Engineer: The target is an AsnC family protein from Rhodobacterales: MRATFVQLRCKPGQTYKVAEQIMLKELHSELYSTSGDWDLLIKLYIPEDQDIGKFINEMLVDVAGVERSLTTLTFKAF

The starting nanobody, numbered sequentially like the target, is: QVQLVESGGGLVQAGGSLRLSCAASGILSRNLLWAWYRQDPGKQRALVARIFFLGSITYDDSVKGRFTISRDNAKNTVHLQMNSLKPEDTAVYYCNALRLKNLKDYWGQGTQVTVSS

Computed backbone of the complex, before any changes:
Amino acid sequence: MRATFVQLRCKPGQTYKVAEQIMLKELHSELYSTSGDWDLLIKLYIPEDQDIGKFINEMLVDVAGVERSLTTLTFKAF
Amino acid sequence: QVQLVESGGGLVQAGGSLRLSCAASGILSRNLLWAWYRQDPGKQRALVARIFFLGSITYDDSVKGRFTISRDNAKNTVHLQMNSLKPEDTAVYYCNALRLKNLKDYWGQGTQVTVSS
Repeated sequence: MRATFVQLRCKPGQTYKVAEQIMLKELHSELYSTSGDWDLLIKLYIPEDQDIGKFINEMLVDVAGVERSLTTLTFKAF
Repeated sequence: QVQLVESGGGLVQAGGSLRLSCAASGILSRNLLWAWYRQDPGKQRALVARIFFLGSITYDDSVKGRFTISRDNAKNTVHLQMNSLKPEDTAVYYCNALRLKNLKDYWGQGTQVTVSS
């Protein structure tokens, strides 16, 4: 099972409210607030028989305060 | 402290039905990936059905249309409705729960399903 990363850009002032919604789902392995162009970084382990796009869409669809998301797939951990 | 307990197995004639149930204790999370596996003698466990946190379902092709997985979040249980049973469905069936946050698997002790011709 490989890691998938999702970065979120949140509406101004809403980053911690978004983080709380994600924490309550308990689907993530790790969750961080970050500097730069993105506000949150989510590490996920998605089962191989699950559609990754569908999984991420279902995770985020009811999360208020998200402006943009970026999904990064991984191939190898060093 | 975490336990999964299967029930509902037994002996049934071909064409009949069984309803397997799995109850969890000691688990605090609602967002688990629930699955049923089967094991034939001398073989590894094989996936029969899985239900995901928002209700997406995956079935093995051999049971599609005959088996239905369902979940009762209020009772922290998962069920497998097994219809139109065939002798080849005979196996030990195991309940599985996966917590994605820490990749922790939980397994039941298994329940025997025997389908006679």

Analyst: All structures and binding effects here are computed, not measured.

Engineer: Binder N31, in CDR1, hydrogen-bonds to the target's K25 backbone and rests against L27. What does N31A do to the interaction?

Analyst: It is predicted to loosen it, leaving no reliable pose. Alanine cannot make that side-chain hydrogen bond, which this parent may depend on.

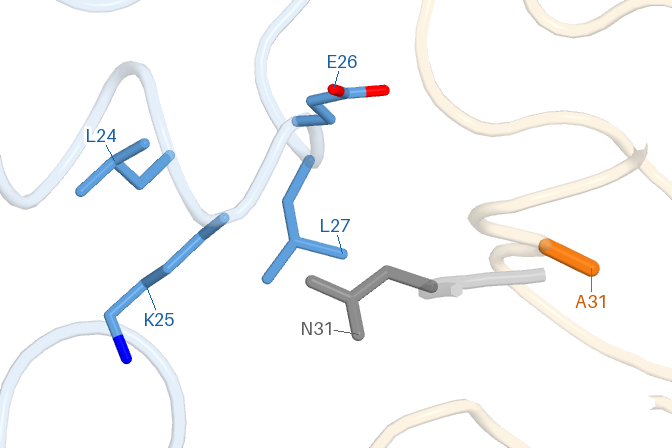
N31A on the parent's pose near target K25 and L27, with the old side chain gray, the new one orange and target residues blue. These views use one predicted model apiece and draw its polar contacts as dashes; only those that persist from model to model count as bonds in the text.

Engineer: Next is N31D with F53W; binder F53, in CDR2, lies against target L27 and F55. Does the pair weaken or strengthen the grip?

Analyst: It weakens the predicted grip, and the placement becomes uncertain. Aspartate cannot donate asparagine's hydrogen bond, and tryptophan may be too bulky. Either could be responsible.

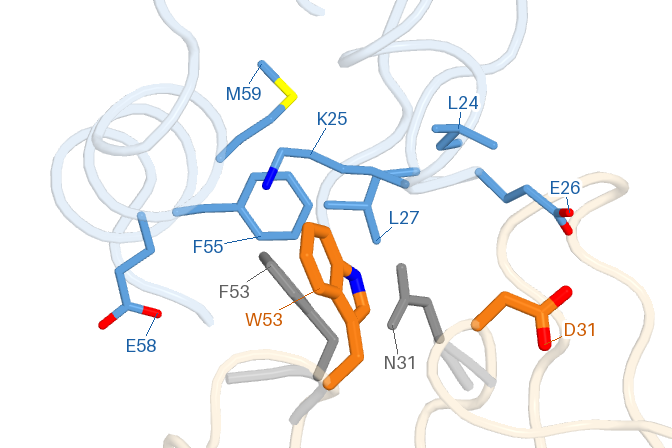
N31D and F53W on the parent's pose, near target K25, L27 and F55.

Engineer: Consider L54D in CDR2, where the binder's leucine contacts target E58. Does it raise, lower or preserve binding?

Analyst: It lowers predicted binding, with no dependable pose. The likely trouble is a negative charge beside a glutamate, along with lost hydrophobic surface.

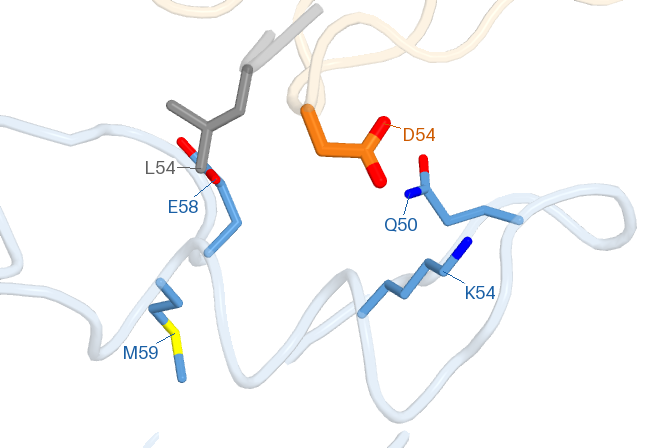
L54D near target K54 and E58.

Engineer: Does L54I, at that same contact with E58, hurt binding?

Analyst: No, modelled binding is essentially unchanged, so the parent stays. Isoleucine touches both K54 and E58 on the target's helix. Nonpolar side chains seem to suit the hydrocarbon stems of these charged residues.

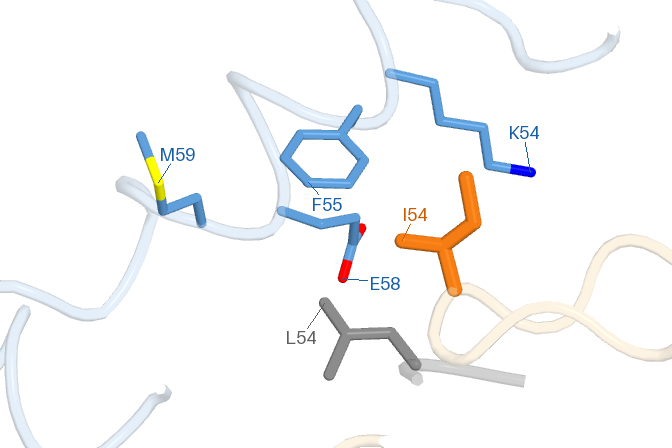
L54I near target K54, F55 and E58.

Engineer: In CDR1, binder S29 grazes target E26, and L33 sits against P47. Explain what S29T with L33F does.

Analyst: It impairs predicted binding, and no clear pose emerges. Both mutations add bulk, so crowding is plausible, but I cannot separate their effects.

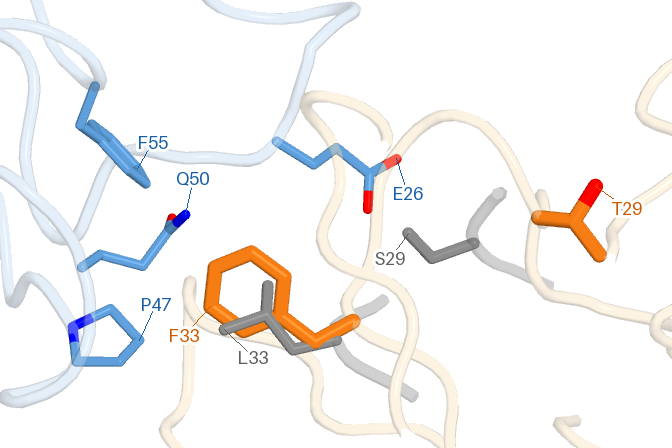
S29T and L33F near target E26, P47 and Q50.

Engineer: Binder T58, in CDR2, has no lasting contact with the target. What does T58K do to the interaction?

Analyst: It loosens the modelled interaction and leaves the pose uncertain. The contacts don't explain why.

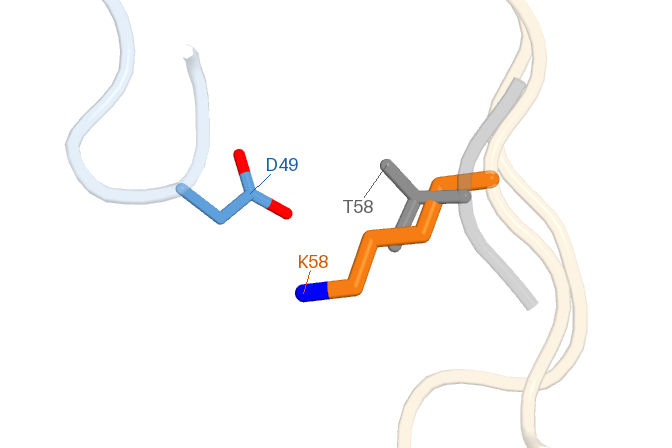
T58K near target D49.

Engineer: In CDR3, binder L103 lies against target M1 and Y45. Does L103F weaken or strengthen the grip?

Analyst: The prediction is a weaker grip, without a trustworthy pose. Phenylalanine is also hydrophobic, so its large, rigid ring is probably a poor fit for the space.

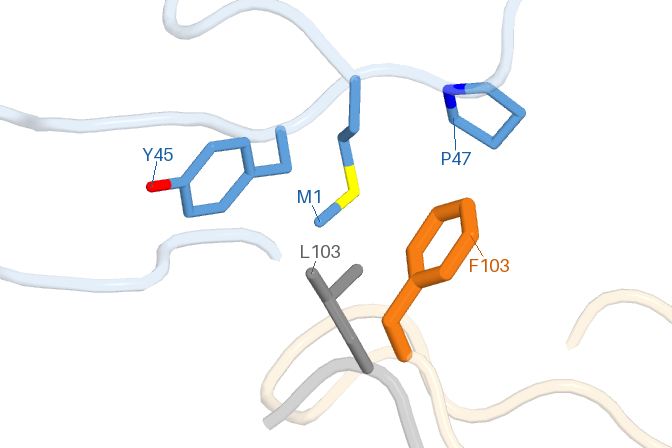
L103F near target M1, Y45 and P47.

Engineer: Consider R50N with F53I. Binder R50 forms a salt bridge with target D49, and F53 covers L27 and F55. Is binding raised, lowered or preserved?

Analyst: Lowered, in the prediction, with no settled pose. The variant gives up both a charge pair and an aromatic ring, and either loss could matter.

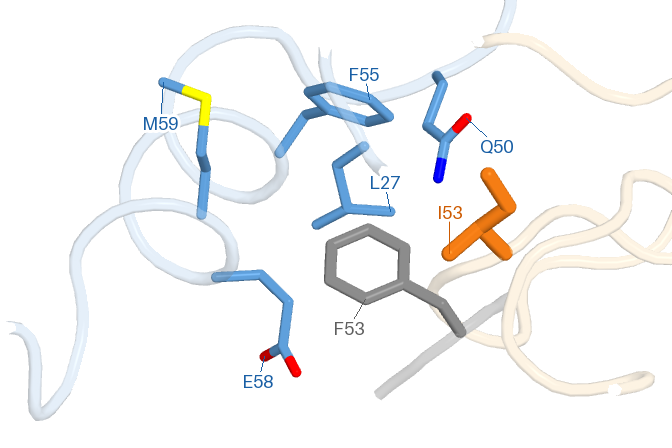
F53I near target L27 and F55.

Engineer: Back to the binder's leucine beside target E58. Does L54Y hurt binding?

Analyst: No, it is predicted to help, and this variant becomes the parent. Tyrosine hydrogen-bonds to target Q50 and lies across K54, F55 and E58, while binder F52 gains contact with F55. The ring probably covers more of the helix than leucine does, with a hydroxyl suited to its polar edge.

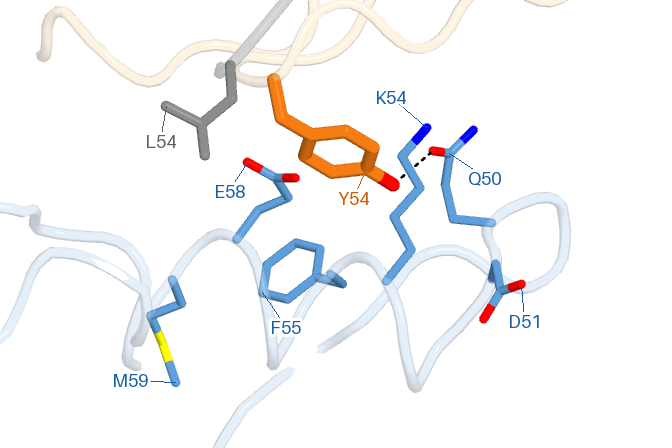
L54Y near target Q50, K54, F55 and E58.

Engineer: Binder N31 still bonds to the target's K25 backbone and touches L27, while L33 now only brushes P47. Explain what N31Q with L33D does.

Analyst: It enhances predicted binding, and both mutations carry forward. Q31 rests against target E26, and D33 hydrogen-bonds to Q50. Binder Y54 trades its Q50 hydrogen bond for packing there and bonds to the D51 backbone. Binder S56 bonds to target K54, while F52 loses P47 and F55. The rearranged polar network may explain the gain, though neither mutation is isolated. The K25 bond is evidently dispensable in this setting.

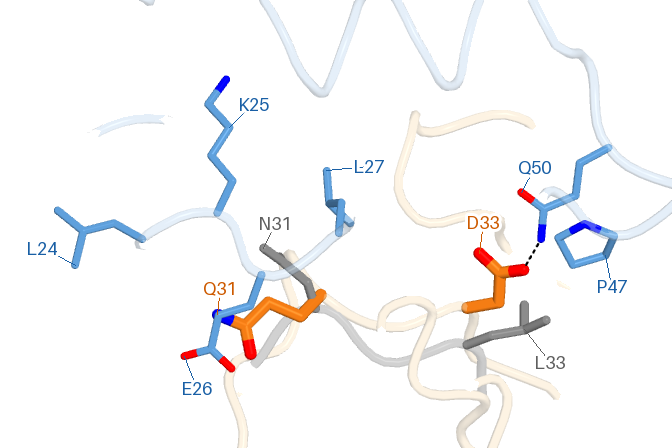
N31Q and L33D near target E26, P47 and Q50.

Engineer: Now R30L, R50Y, Y54L and L103A together. Binder R30 skims target L27, R50 pairs with D49, Y54 spans Q50, D51, K54, F55 and E58, and L103 meets M1, Y45 and P47. What happens to the interaction?

Analyst: It is predicted to loosen greatly, with no credible pose. The salt bridge is removed, the helpful tyrosine reverts and position 103 shrinks. The damage may well be shared.

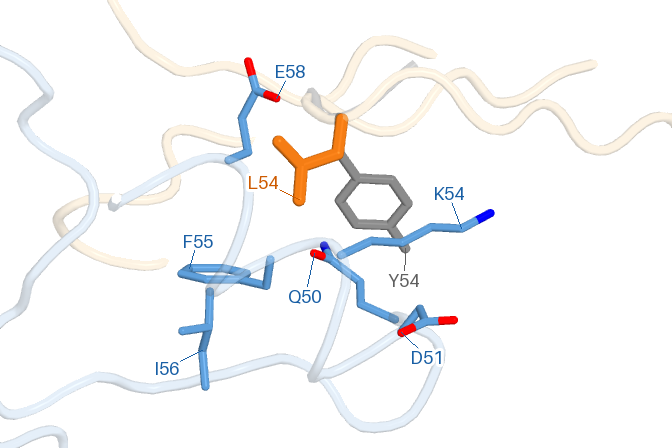
Y54L on the parent's pose, near target Q50, K54, F55 and E58.

Engineer: Binder N102, in CDR3, makes no consistent target contact. Does N102D weaken or strengthen the grip?

Analyst: Neither; the computed grip is about the same, and the mutation is not kept. Aspartate finds no steady partner either, which probably explains the tolerance.

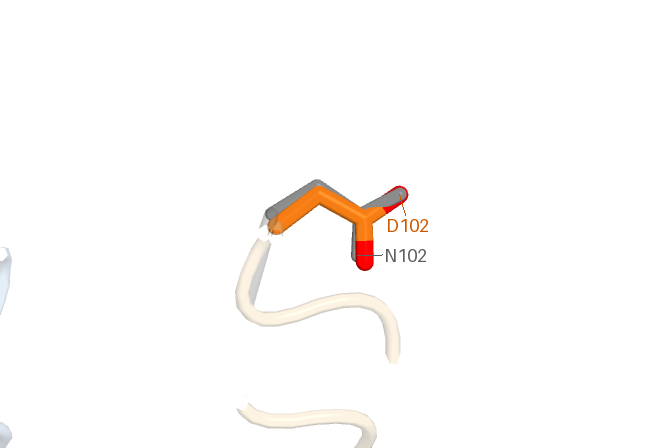
N102D, with no target residue close enough to draw.

Engineer: Consider Q31W, Y54K, L100Y and K101Y. Binder Q31 and K101 touch target E26, Y54 covers its site from Q50 to E58, and L100 nestles against L27, P47 and F55. Is binding raised, lowered or preserved?

Analyst: Predicted binding falls sharply, and the pose is unresolved. The new aromatics may crowd the interface, while lysine replaces the ring at 54. No single mutation can be blamed.

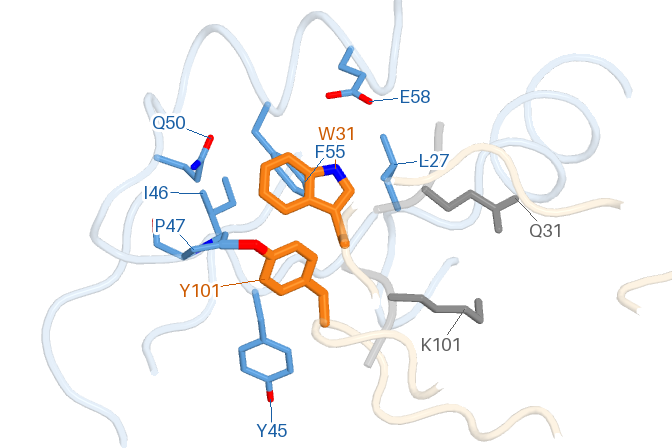
Q31W and K101Y, with target L27, Y45, P47 and F55.

Engineer: Does L100D alone, at that contact with target L27, P47 and F55, hurt binding?

Analyst: Yes, severely in the prediction, and no convincing pose remains. Those target residues form a hydrophobic patch. Burying a carboxylate there would strip away its water without supplying a partner, so leucine looks like a central anchor.

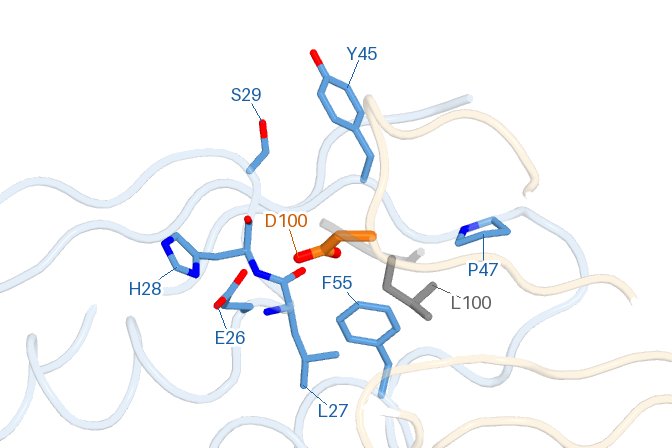
L100D on the parent's pose, near target L27, P47 and F55.

Engineer: Binder R99, in CDR3, forms a salt bridge with target E26. Explain what R99K does.

Analyst: It leaves predicted binding about unchanged, and the parent stays. Lysine holds no steady contact, and binder L103 loses target Y45. The salt bridge apparently contributes little, perhaps because water competes for the charges.

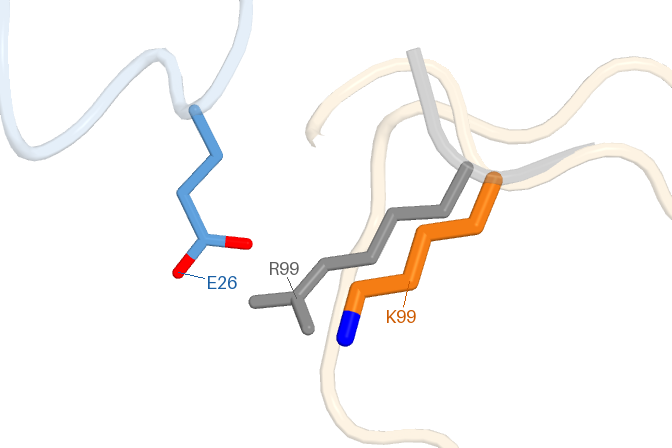
R99K near target E26.

Engineer: Binder K101 leans on target E26, and L103 on M1, Y45 and P47. What does K101R with L103P do to the interaction?

Analyst: Nothing notable; the modelled interaction holds, and the pair is not adopted here. R101 reaches target E26, L27 and H28, hydrogen-bonding to the H28 backbone, and proline keeps leucine's partners. Binder R30 gains packing on E26 and hydrogen bonds with E26 and the L24 backbone, while Y54 loses Q50. More contacts need not mean better predicted binding.

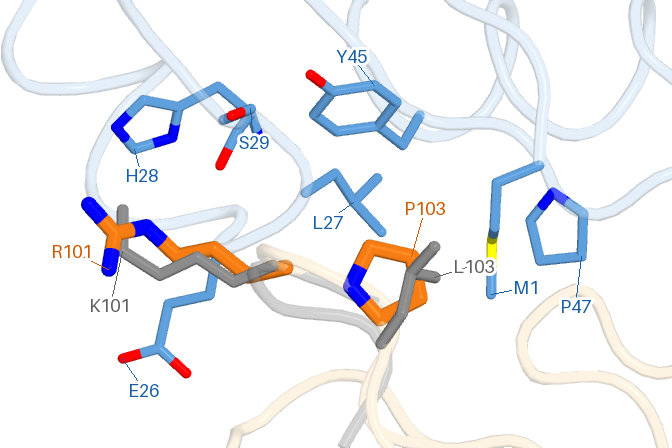
K101R and L103P near target M1, E26, H28 and Y45.

Engineer: Next are F52N, Y54Q, L98I and L100I. Binder F52 rests on target Q50, Y54 spans Q50 to E58, L98 grazes P47 and Q50, and L100 fills the hydrophobic patch. Do they weaken or strengthen the grip?

Analyst: They weaken it greatly in the model, which gives no reliable placement. CDR2 loses aromatic surface, and isoleucine's branching may fit CDR3 poorly. Their shares cannot be told apart.

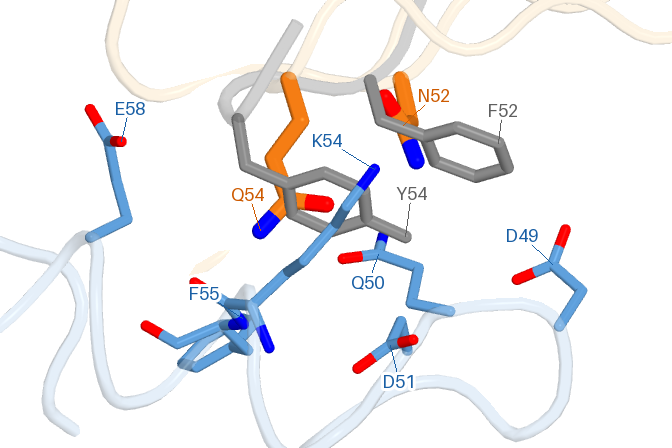
F52N and Y54Q near target Q50, K54 and E58.

Engineer: Consider Q31A, F52L, K101R and L103P. Binder Q31 and K101 contact target E26, F52 contacts Q50, and L103 contacts M1, Y45 and P47. Is binding raised, lowered or preserved?

Analyst: Raised, by prediction, and this variant becomes the parent. A31 sits against target L27, L52 keeps Q50, R101 lies along E26 and H28, and P103 retains M1 and Y45. Binder R30 packs against E26 and bonds to it through its own backbone, and L98 reaches M1. Binder Y54 loses its Q50 contact and D51 bond, and S56 its bond to target K54.

Since K101R with L103P is neutral without the others, the smaller residues at 31 and 52 may let the loops settle better, alone or with that pair. Alanine at 31 is unfavorable in the starting design, so context seems to matter.

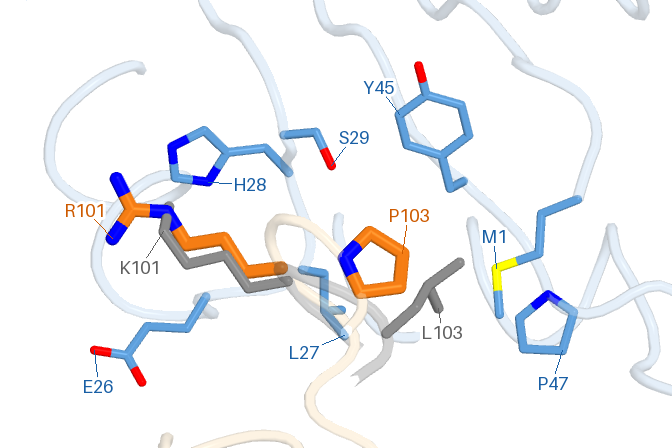
K101R and L103P near target M1, E26, H28 and Y45.

Engineer: Binder L52 now rests against target Q50. Does L52Q hurt binding?

Analyst: Yes, it hurts predicted binding, although glutamine hydrogen-bonds to Q50. Binder L98 shifts from target M1 to P47, R101 gains L27 and a bond to the H28 backbone, and N102 loses its backbone bond to target S29. The new hydrogen bonds probably do not repay the lost nonpolar packing and the CDR3 shift.

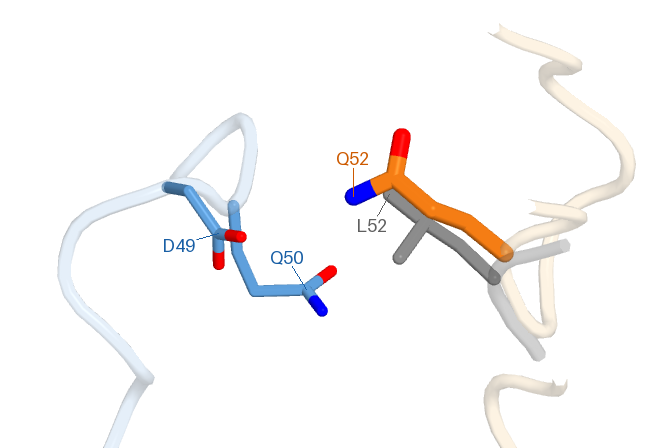
L52Q near target D49 and Q50.

Engineer: Which design is best overall?

Analyst: The one carrying N31A, L33D, F52L, L54Y, K101R and L103P. It is predicted to bind far better than the start, with a confidently modelled interface.

Its sequence is: QVQLVESGGGLVQAGGSLRLSCAASGILSRALDWAWYRQDPGKQRALVARILFYGSITYDDSVKGRFTISRDNAKNTVHLQMNSLKPEDTAVYYCNALRLRNPKDYWGQGTQVTVSS

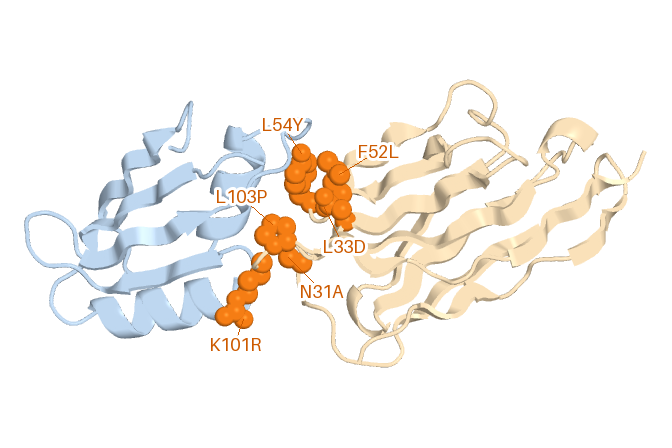
The final complex, with the target pale blue, the binder pale orange and side chains that differ from the start as orange spheres.

Engineer: What does this target want from a binder?

Analyst: The predictions favor hydrophobic cover for target L27, P47 and F55, supplied by binder L100 and F53. They favor tyrosine at binder 54 against target K54 and E58, a nonpolar residue at 52 against Q50, and leucine or proline at 103 against M1 and Y45.

Around that core, the best design pairs binder R50 with target D49 and D33 with Q50. Binder S29, R30 and R101 engage the target's E26 region, A31 touches L27, and N102 bonds through its backbone to target S29. These roles are less certain, because no single-mutation variant isolates those contacts.

The predictions disfavor aspartate at binder 54 or 100, glutamine at 52, lysine at 58 and phenylalanine at 103. They favor keeping the nonpolar core intact over trading it for extra hydrogen bonds.